A minibinder against the strands and loops of a GntR family regulator

The surface covered by the binder lay on a GntR family transcriptional regulator from Oscillospiraceae. It comprised an exposed strand edge bearing arginines, an adjoining polar loop, a patch of hydrophobic side chains and part of the C-terminal tail.

The target sequence, possibly one domain of the protein, was: MSDFNFIYAEEHLSHREKAVYIYLRDRANVSGVCWPGIKTIARELGLSPRTVQRALADLERRQLIEKQNRRRSNGSLTSNLYRLTKHKTSQPPAKGGL

The starting design, an 84-residue minibinder, was: SNYEERVIRRLKRKVRRILEEARREGIEVEKWYLEAEFRMPRRQLHIFLKKPLPVSVSKRIERDLLRELRRLGYNVRIDFVTKQ

Predicted structure:
């Protein structure tokens, strides 16, 4: 879709930020959501973890992604959940379970 | 496959039942996703909450869910998602 290609023409994003965005898009499920760890993104893109963190912060600042905390049942944090704000929903989210 | 789809539907029904019971107890579950596609190597249940739960509550919900899902022969990772 044409909305899928907007990232290539975005003049205010660096190449690294575009790469991170495209990576998240490739990993997102049908609801536009993914949860890769920072180290996984860094390894797969050949970037430092700090570069990935900065790219994610910029994408969030520009409202291209949303970040949410994920916790295990014991309360400890794990990798963040990222949602692509420009993702077109293919089905409604489960309303309290559906 | 048709088998996988039937299993996923049964899993979703059981998850729905347990989380609806939690909602009747006053737990504010906004939504949930069960990521159980055909390869099932990334079986994840994400439970979206308005606020973090007390540990005792989240462990109880996890226990109840895992008991039901294990009866079907599947293990699912469960996590709880909140806004920042």

All structures and effects on binding were computed by a structure prediction model, so they are plausible estimates rather than measurements.

In the starting model, the binder's third strand paired with the target's strand edge through backbone hydrogen bonds, from binder Phe80 and Thr82 to target Arg71 and Asn69. The binder's second strand covered target Trp35 and Leu81, and its second helix rested on the loop at target Ser73 and Asn74. A script chose the mutations, applying each set to the running best, initially the starting design.

Trial 1 combined Arg16→Lys, Glu30→Thr and Phe48→Asn, and ranked far lower, with no reliable pose. In the binder, Arg16 had only grazed the target and Glu30 had no steady partner, whereas Phe48 on the second strand lay against target Gln68 and Leu81. Losing that hydrophobic cover was the likeliest cause, although it was not isolated.

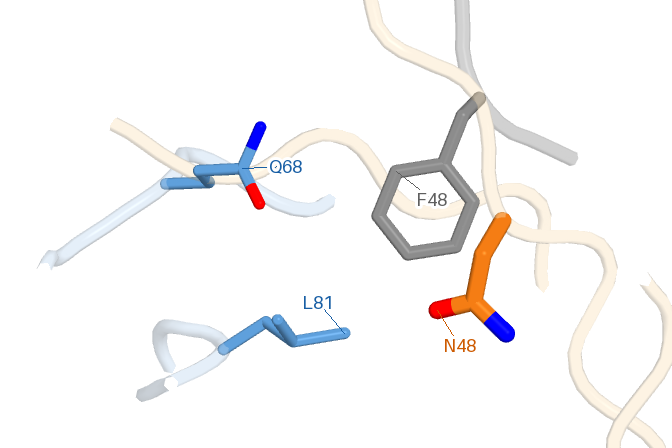
Phe48→Asn, overlaid on the earlier pose beside target Gln68 and Leu81, with the old side chain gray, the new one orange and target residues blue. Here and below, any dashes link polar atoms that lie close in one sampled model; only those that persist from model to model count as bonds in the text.

In trial 2, Phe80→Tyr came out far behind in the prediction. Besides pairing with the target strand, Phe80 had packed against target Arg72 and Ser73, and the variant could not be placed confidently. The added hydroxyl may have been poorly accommodated there.

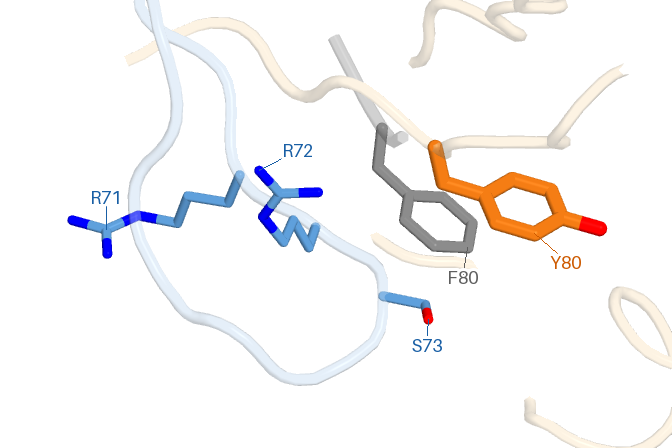
Phe80→Tyr beside target Arg71, Arg72 and Ser73.

Trial 3, Val55→Leu in the second helix, ranked lower. Valine had rested on target Asn74, and with leucine the pose became uncertain, suggesting that this loop suited a compact side chain.

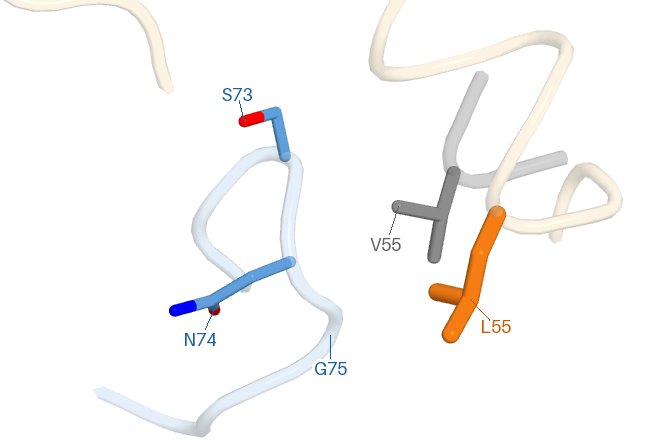
Val55→Leu near target Ser73, Asn74 and Gly75.

Val81→Thr, in trial 4, ranked far lower. This third-strand valine had sat among target Gln68, Arg70 and Leu81, and no dependable pose survived the change. Threonine has nearly the same shape but exchanges a methyl for a hydroxyl, so the site appeared to need a nonpolar group.

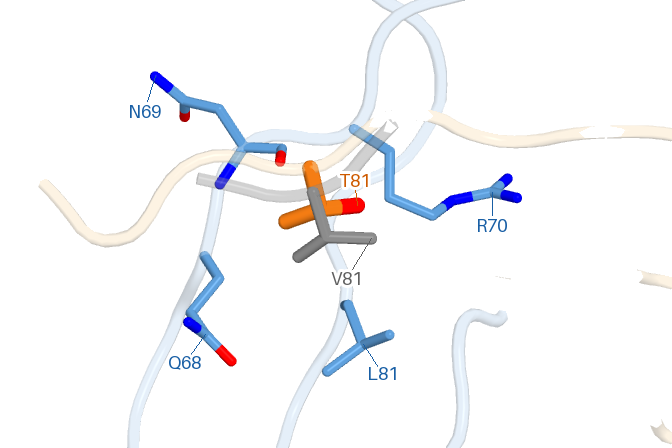
Val81→Thr, overlaid on the earlier pose, with target Gln68, Arg70 and Leu81.

Trial 5 introduced His46→Met, Lys59→Thr and Phe80→Trp, and finished about level, so it was not kept. Met46 still touched target Trp35 and exchanged Leu81 for Arg70, while Thr59 gave up most of the lysine's contact with target Ser73 and Asn74. Trp80 retained the phenylalanine's contacts and added a hydrogen bond to target Ser73. Gains and losses may have cancelled, but bulk alone now seemed an unlikely explanation for the tyrosine result.

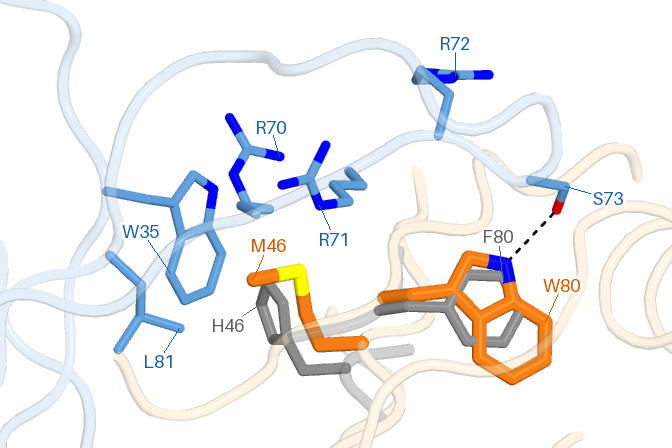
Phe80→Trp and His46→Met with target Trp35, Arg70, Ser73 and Leu81.

With Asp79→Glu, trial 6 fell far behind. The third-strand aspartate had formed a salt bridge with target Arg70, and the variant had no trustworthy pose. Since the charge was unchanged, the extra methylene presumably misplaced the carboxylate.

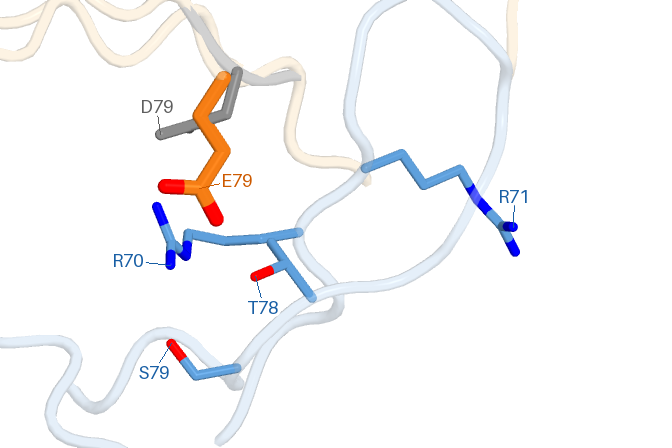
Asp79→Glu, overlaid on the earlier pose, near target Arg70, Arg71 and Thr78.

Trial 7 made Glu35→Asp, Pro52→Arg and Glu62→Asp, ranked far higher and became the running best. On the first strand, Asp35 lay against target Trp35, where glutamate had hydrogen-bonded to target Asn29. Arg52, in a loop, packed against target Arg71 despite their like charges, and Asp62 touched target Ser73 without the former hydrogen bond. Binder His46 also gained a hydrogen bond to target Arg70. These mixed changes did not readily explain so large a gain, and no single mutation could be credited.

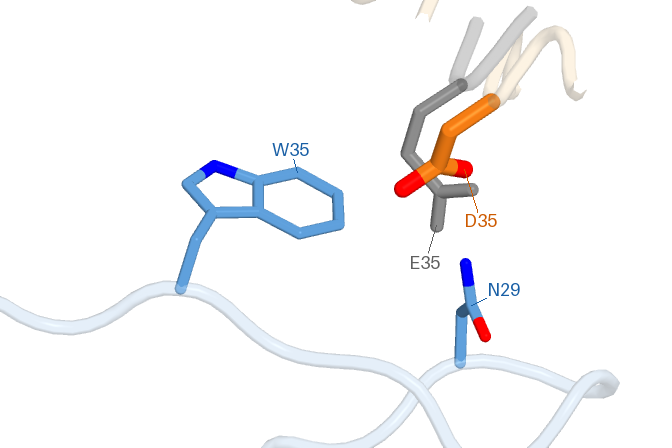
Glu35→Asp with target Asn29 and Trp35.

In trial 8, Glu30→Ile left the ranking essentially unchanged and was not retained. The first-strand glutamate had merely brushed target Gly96, and isoleucine found no steady partner, as expected of a peripheral position.

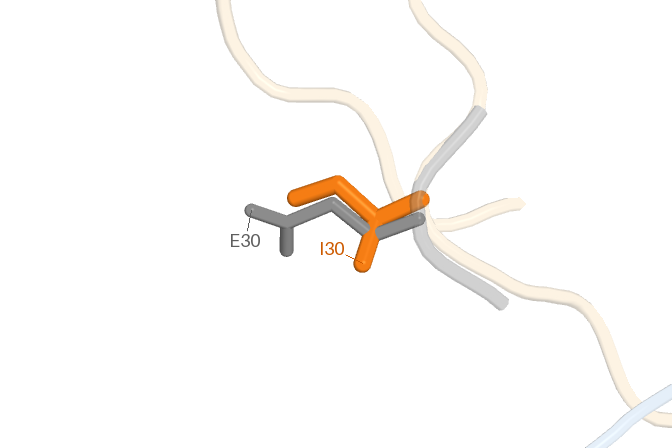
Glu30→Ile, with no target residue near enough to be drawn.

Trial 9, comprising Arg23→Tyr, Trp32→Tyr and Arg52→Asp, roughly tied with the running best, which stayed in place. Asp52 replaced the like-charge pairing at target Arg71 with a salt bridge. Neither tyrosine, however, kept its predecessor's contact with the target's tail around Gly96, a loss that may have offset the better charge match.

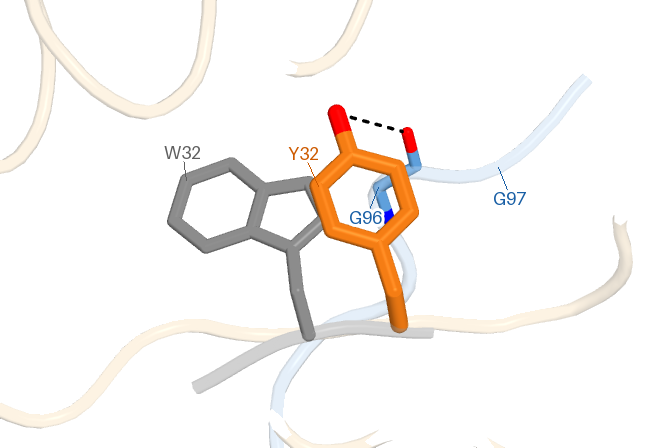
Trp32→Tyr near target Gly96 and Gly97, with the old binder overlaid on the new pose.

Glu20→Ser, His46→Val and Phe80→Gln together put trial 10 far behind. No pose was predicted with confidence. Glu20 had scarcely reached the target, but His46 had contacted target Trp35, Arg70 and Leu81, and Phe80 had lain on target Ser73. Removing one or both of these central rings probably mattered most.

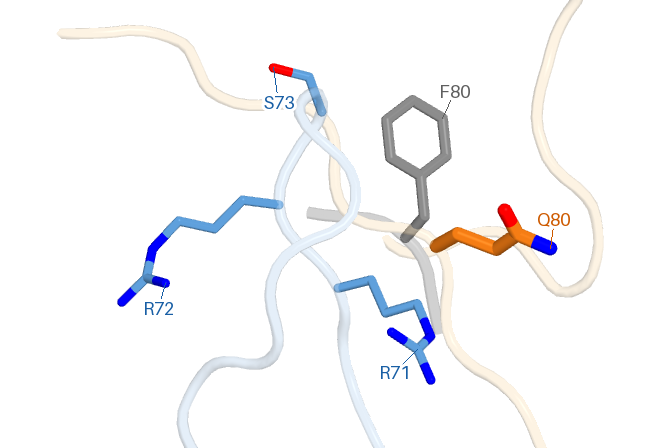
Phe80→Gln beside target Arg71, Arg72 and Ser73.

Trial 11 carried Asp62→Pro, Arg77→Ser and Asp79→Ala, and ranked far lower, without a reliable pose. Alanine could not maintain the salt bridges from Asp79 to target Arg70 and Arg72, and serine replaced an arginine hydrogen-bonded to target Thr78. Proline may also have distorted the second helix beside target Ser73. Their shares could not be separated.

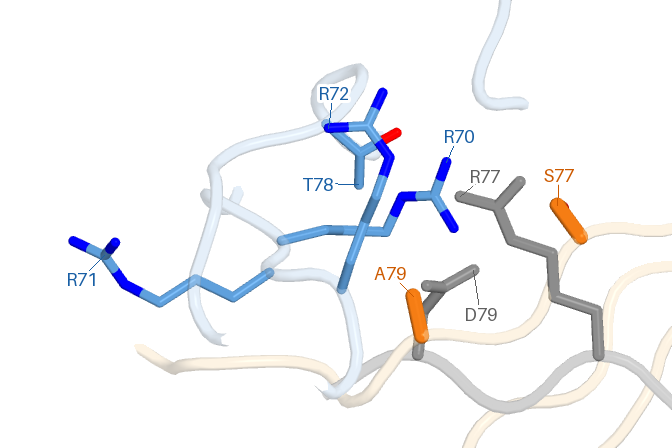
Asp79→Ala and Arg77→Ser with target Arg70, Arg72 and Thr78.

In trial 12, Glu20→Gly, Asp35→Asn and Asp62→Arg came out far behind, and the binder's placement was uncertain. The two aspartates had touched target Trp35 and Ser73, respectively. Plausible causes included the shift toward positive charge against an arginine-rich surface and a glycine loosening the first helix.

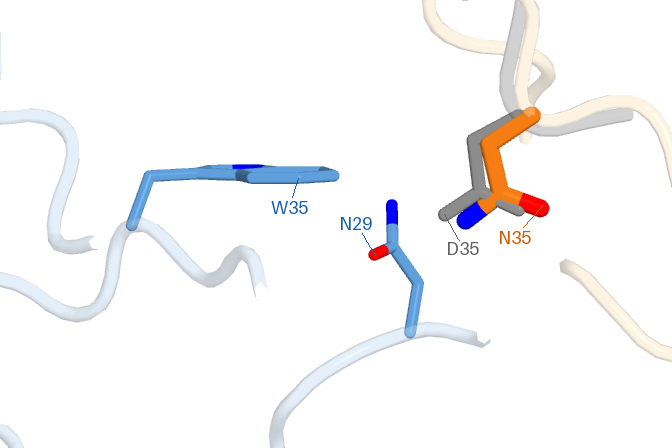
Asp35→Asn, overlaid on the earlier pose, with target Asn29 and Trp35.

Trial 13, Tyr33→Met in the first strand, ranked higher and was carried forward. Tyrosine had lain against target Pro93, whereas methionine had no steady contact. The pose shifted, bringing binder Val81 onto target Leu81 and Phe80 onto target Arg72, and letting Arg42 hydrogen-bond to the backbone of target Arg27. Binder Asp35 and Phe48 parted from target Trp35 and Gln68. The benefit therefore seemed indirect.

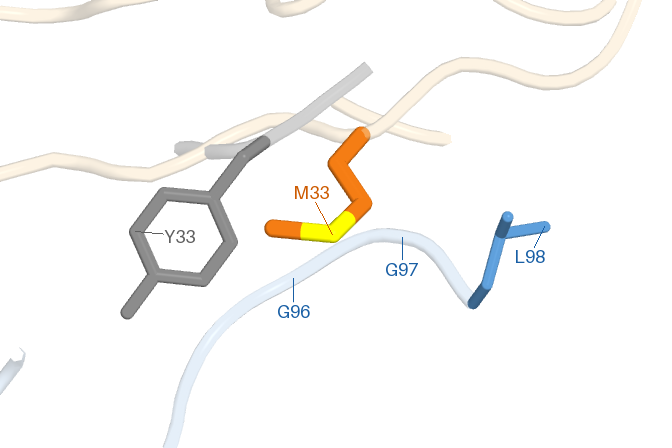
Tyr33→Met near target Gly96, Gly97 and Leu98, with the old binder overlaid on the new pose.

Trial 14 joined Lys12→Tyr, Leu34→Arg and His46→Asn, and ranked lower. Tyr12 gained a hydrogen bond to the backbone of target Gly96, and position 34 remained out of contact. Asn46 kept the hydrogen bond to target Arg70 but lost the histidine's packing against target Trp35, Arg70 and Leu81. This suggested, without isolating the effect, that a hydrogen bond alone was insufficient there.

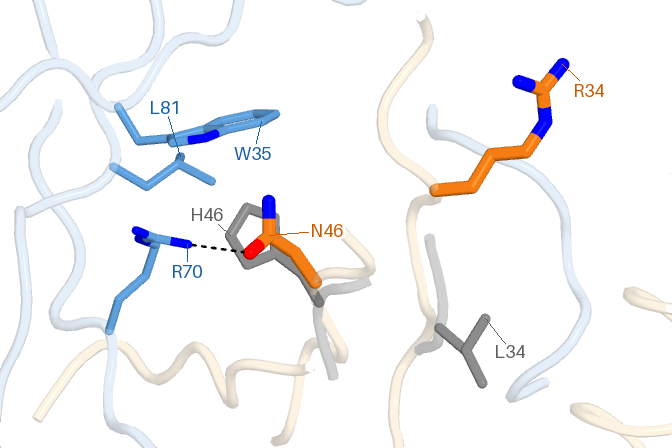
His46→Asn and Leu34→Arg with target Trp35, Arg70 and Leu81.

In trial 15, Trp32→Phe came out ahead and became the running best. The first-strand tryptophan had by then lost steady contact with the target. Phenylalanine packed against the target's terminal Leu98, as did Leu19, Glu20 and Arg23 of the binder's first helix. The smaller ring may have opened room for that leucine between strand and helix.

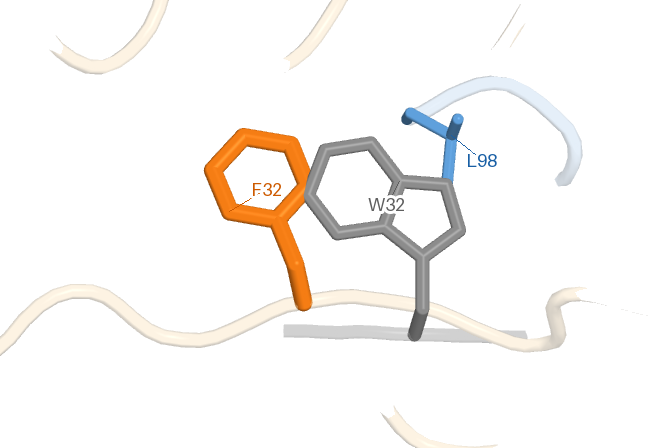
Trp32→Phe beside target Leu98, with the old binder overlaid on the new pose.

Val55→Tyr ranked lower in trial 16. Tyrosine still touched target Asn74, but binder Lys59 no longer did. As with leucine earlier, a larger side chain seemed to disturb the seating of the helix on the loop.

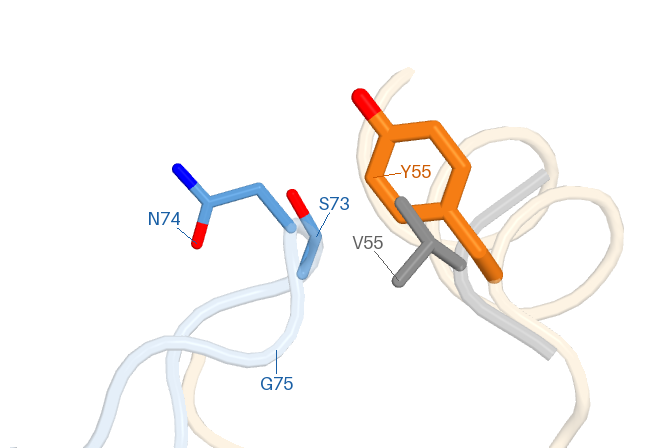
Val55→Tyr near target Ser73, Asn74 and Gly75.

Trial 17 applied Glu20→Met, Met33→Gln and Arg77→His, and came out behind. Met20 lost the glutamate's packing and hydrogen bond with target Leu98, and His77 lost the arginine's hydrogen bond to target Thr78. Met33 had by now settled on target Val33, whereas glutamine only grazed target Ser31. Any of these losses could have contributed.

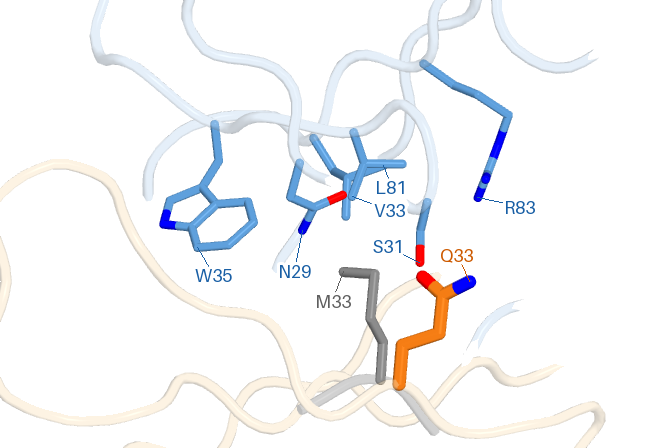
Met33→Gln with target residues including Ser31, Val33 and Trp35.

The best design overall was that of trial 15, carrying Trp32→Phe, Tyr33→Met, Glu35→Asp, Pro52→Arg and Glu62→Asp. It ranked far higher than the start, and its interface was predicted with confidence.

Its sequence was: SNYEERVIRRLKRKVRRILEEARREGIEVEKFMLDAEFRMPRRQLHIFLKKRLPVSVSKRIDRDLLRELRRLGYNVRIDFVTKQ

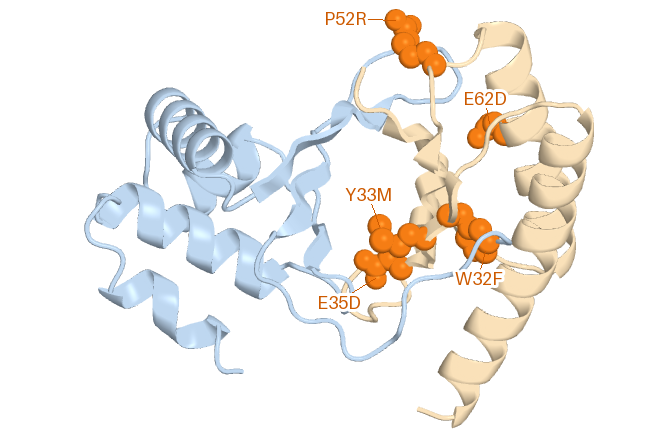
The whole final complex, with the target pale blue, the binder pale orange and side chains that differ from the start as orange spheres.

Taken together, the predictions favored a binder strand paired with target Asn69 and Arg71. On it they preferred a short acid at binder position 79 for target Arg70, phenylalanine or perhaps tryptophan at 80, and nonpolar valine at 81. Compact Val55 suited the target's loop at Asn74, Phe32 and the first helix received target Leu98, and methionine was preferred to tyrosine at 33. Evidence from combined mutations, and thus less certain, supported keeping Asp35 and Asp62, with His46 and Phe48 covering the target's Trp35 and Leu81 patch, while position 52 appeared to accept either charge. The predictions disfavored enlarging position 55, lengthening the acid at 79, introducing a hydroxyl at 80 or 81 and, more tentatively, placing small side chains at 46 or 48. Along the paired strand, even conservative substitutions carried a large predicted cost.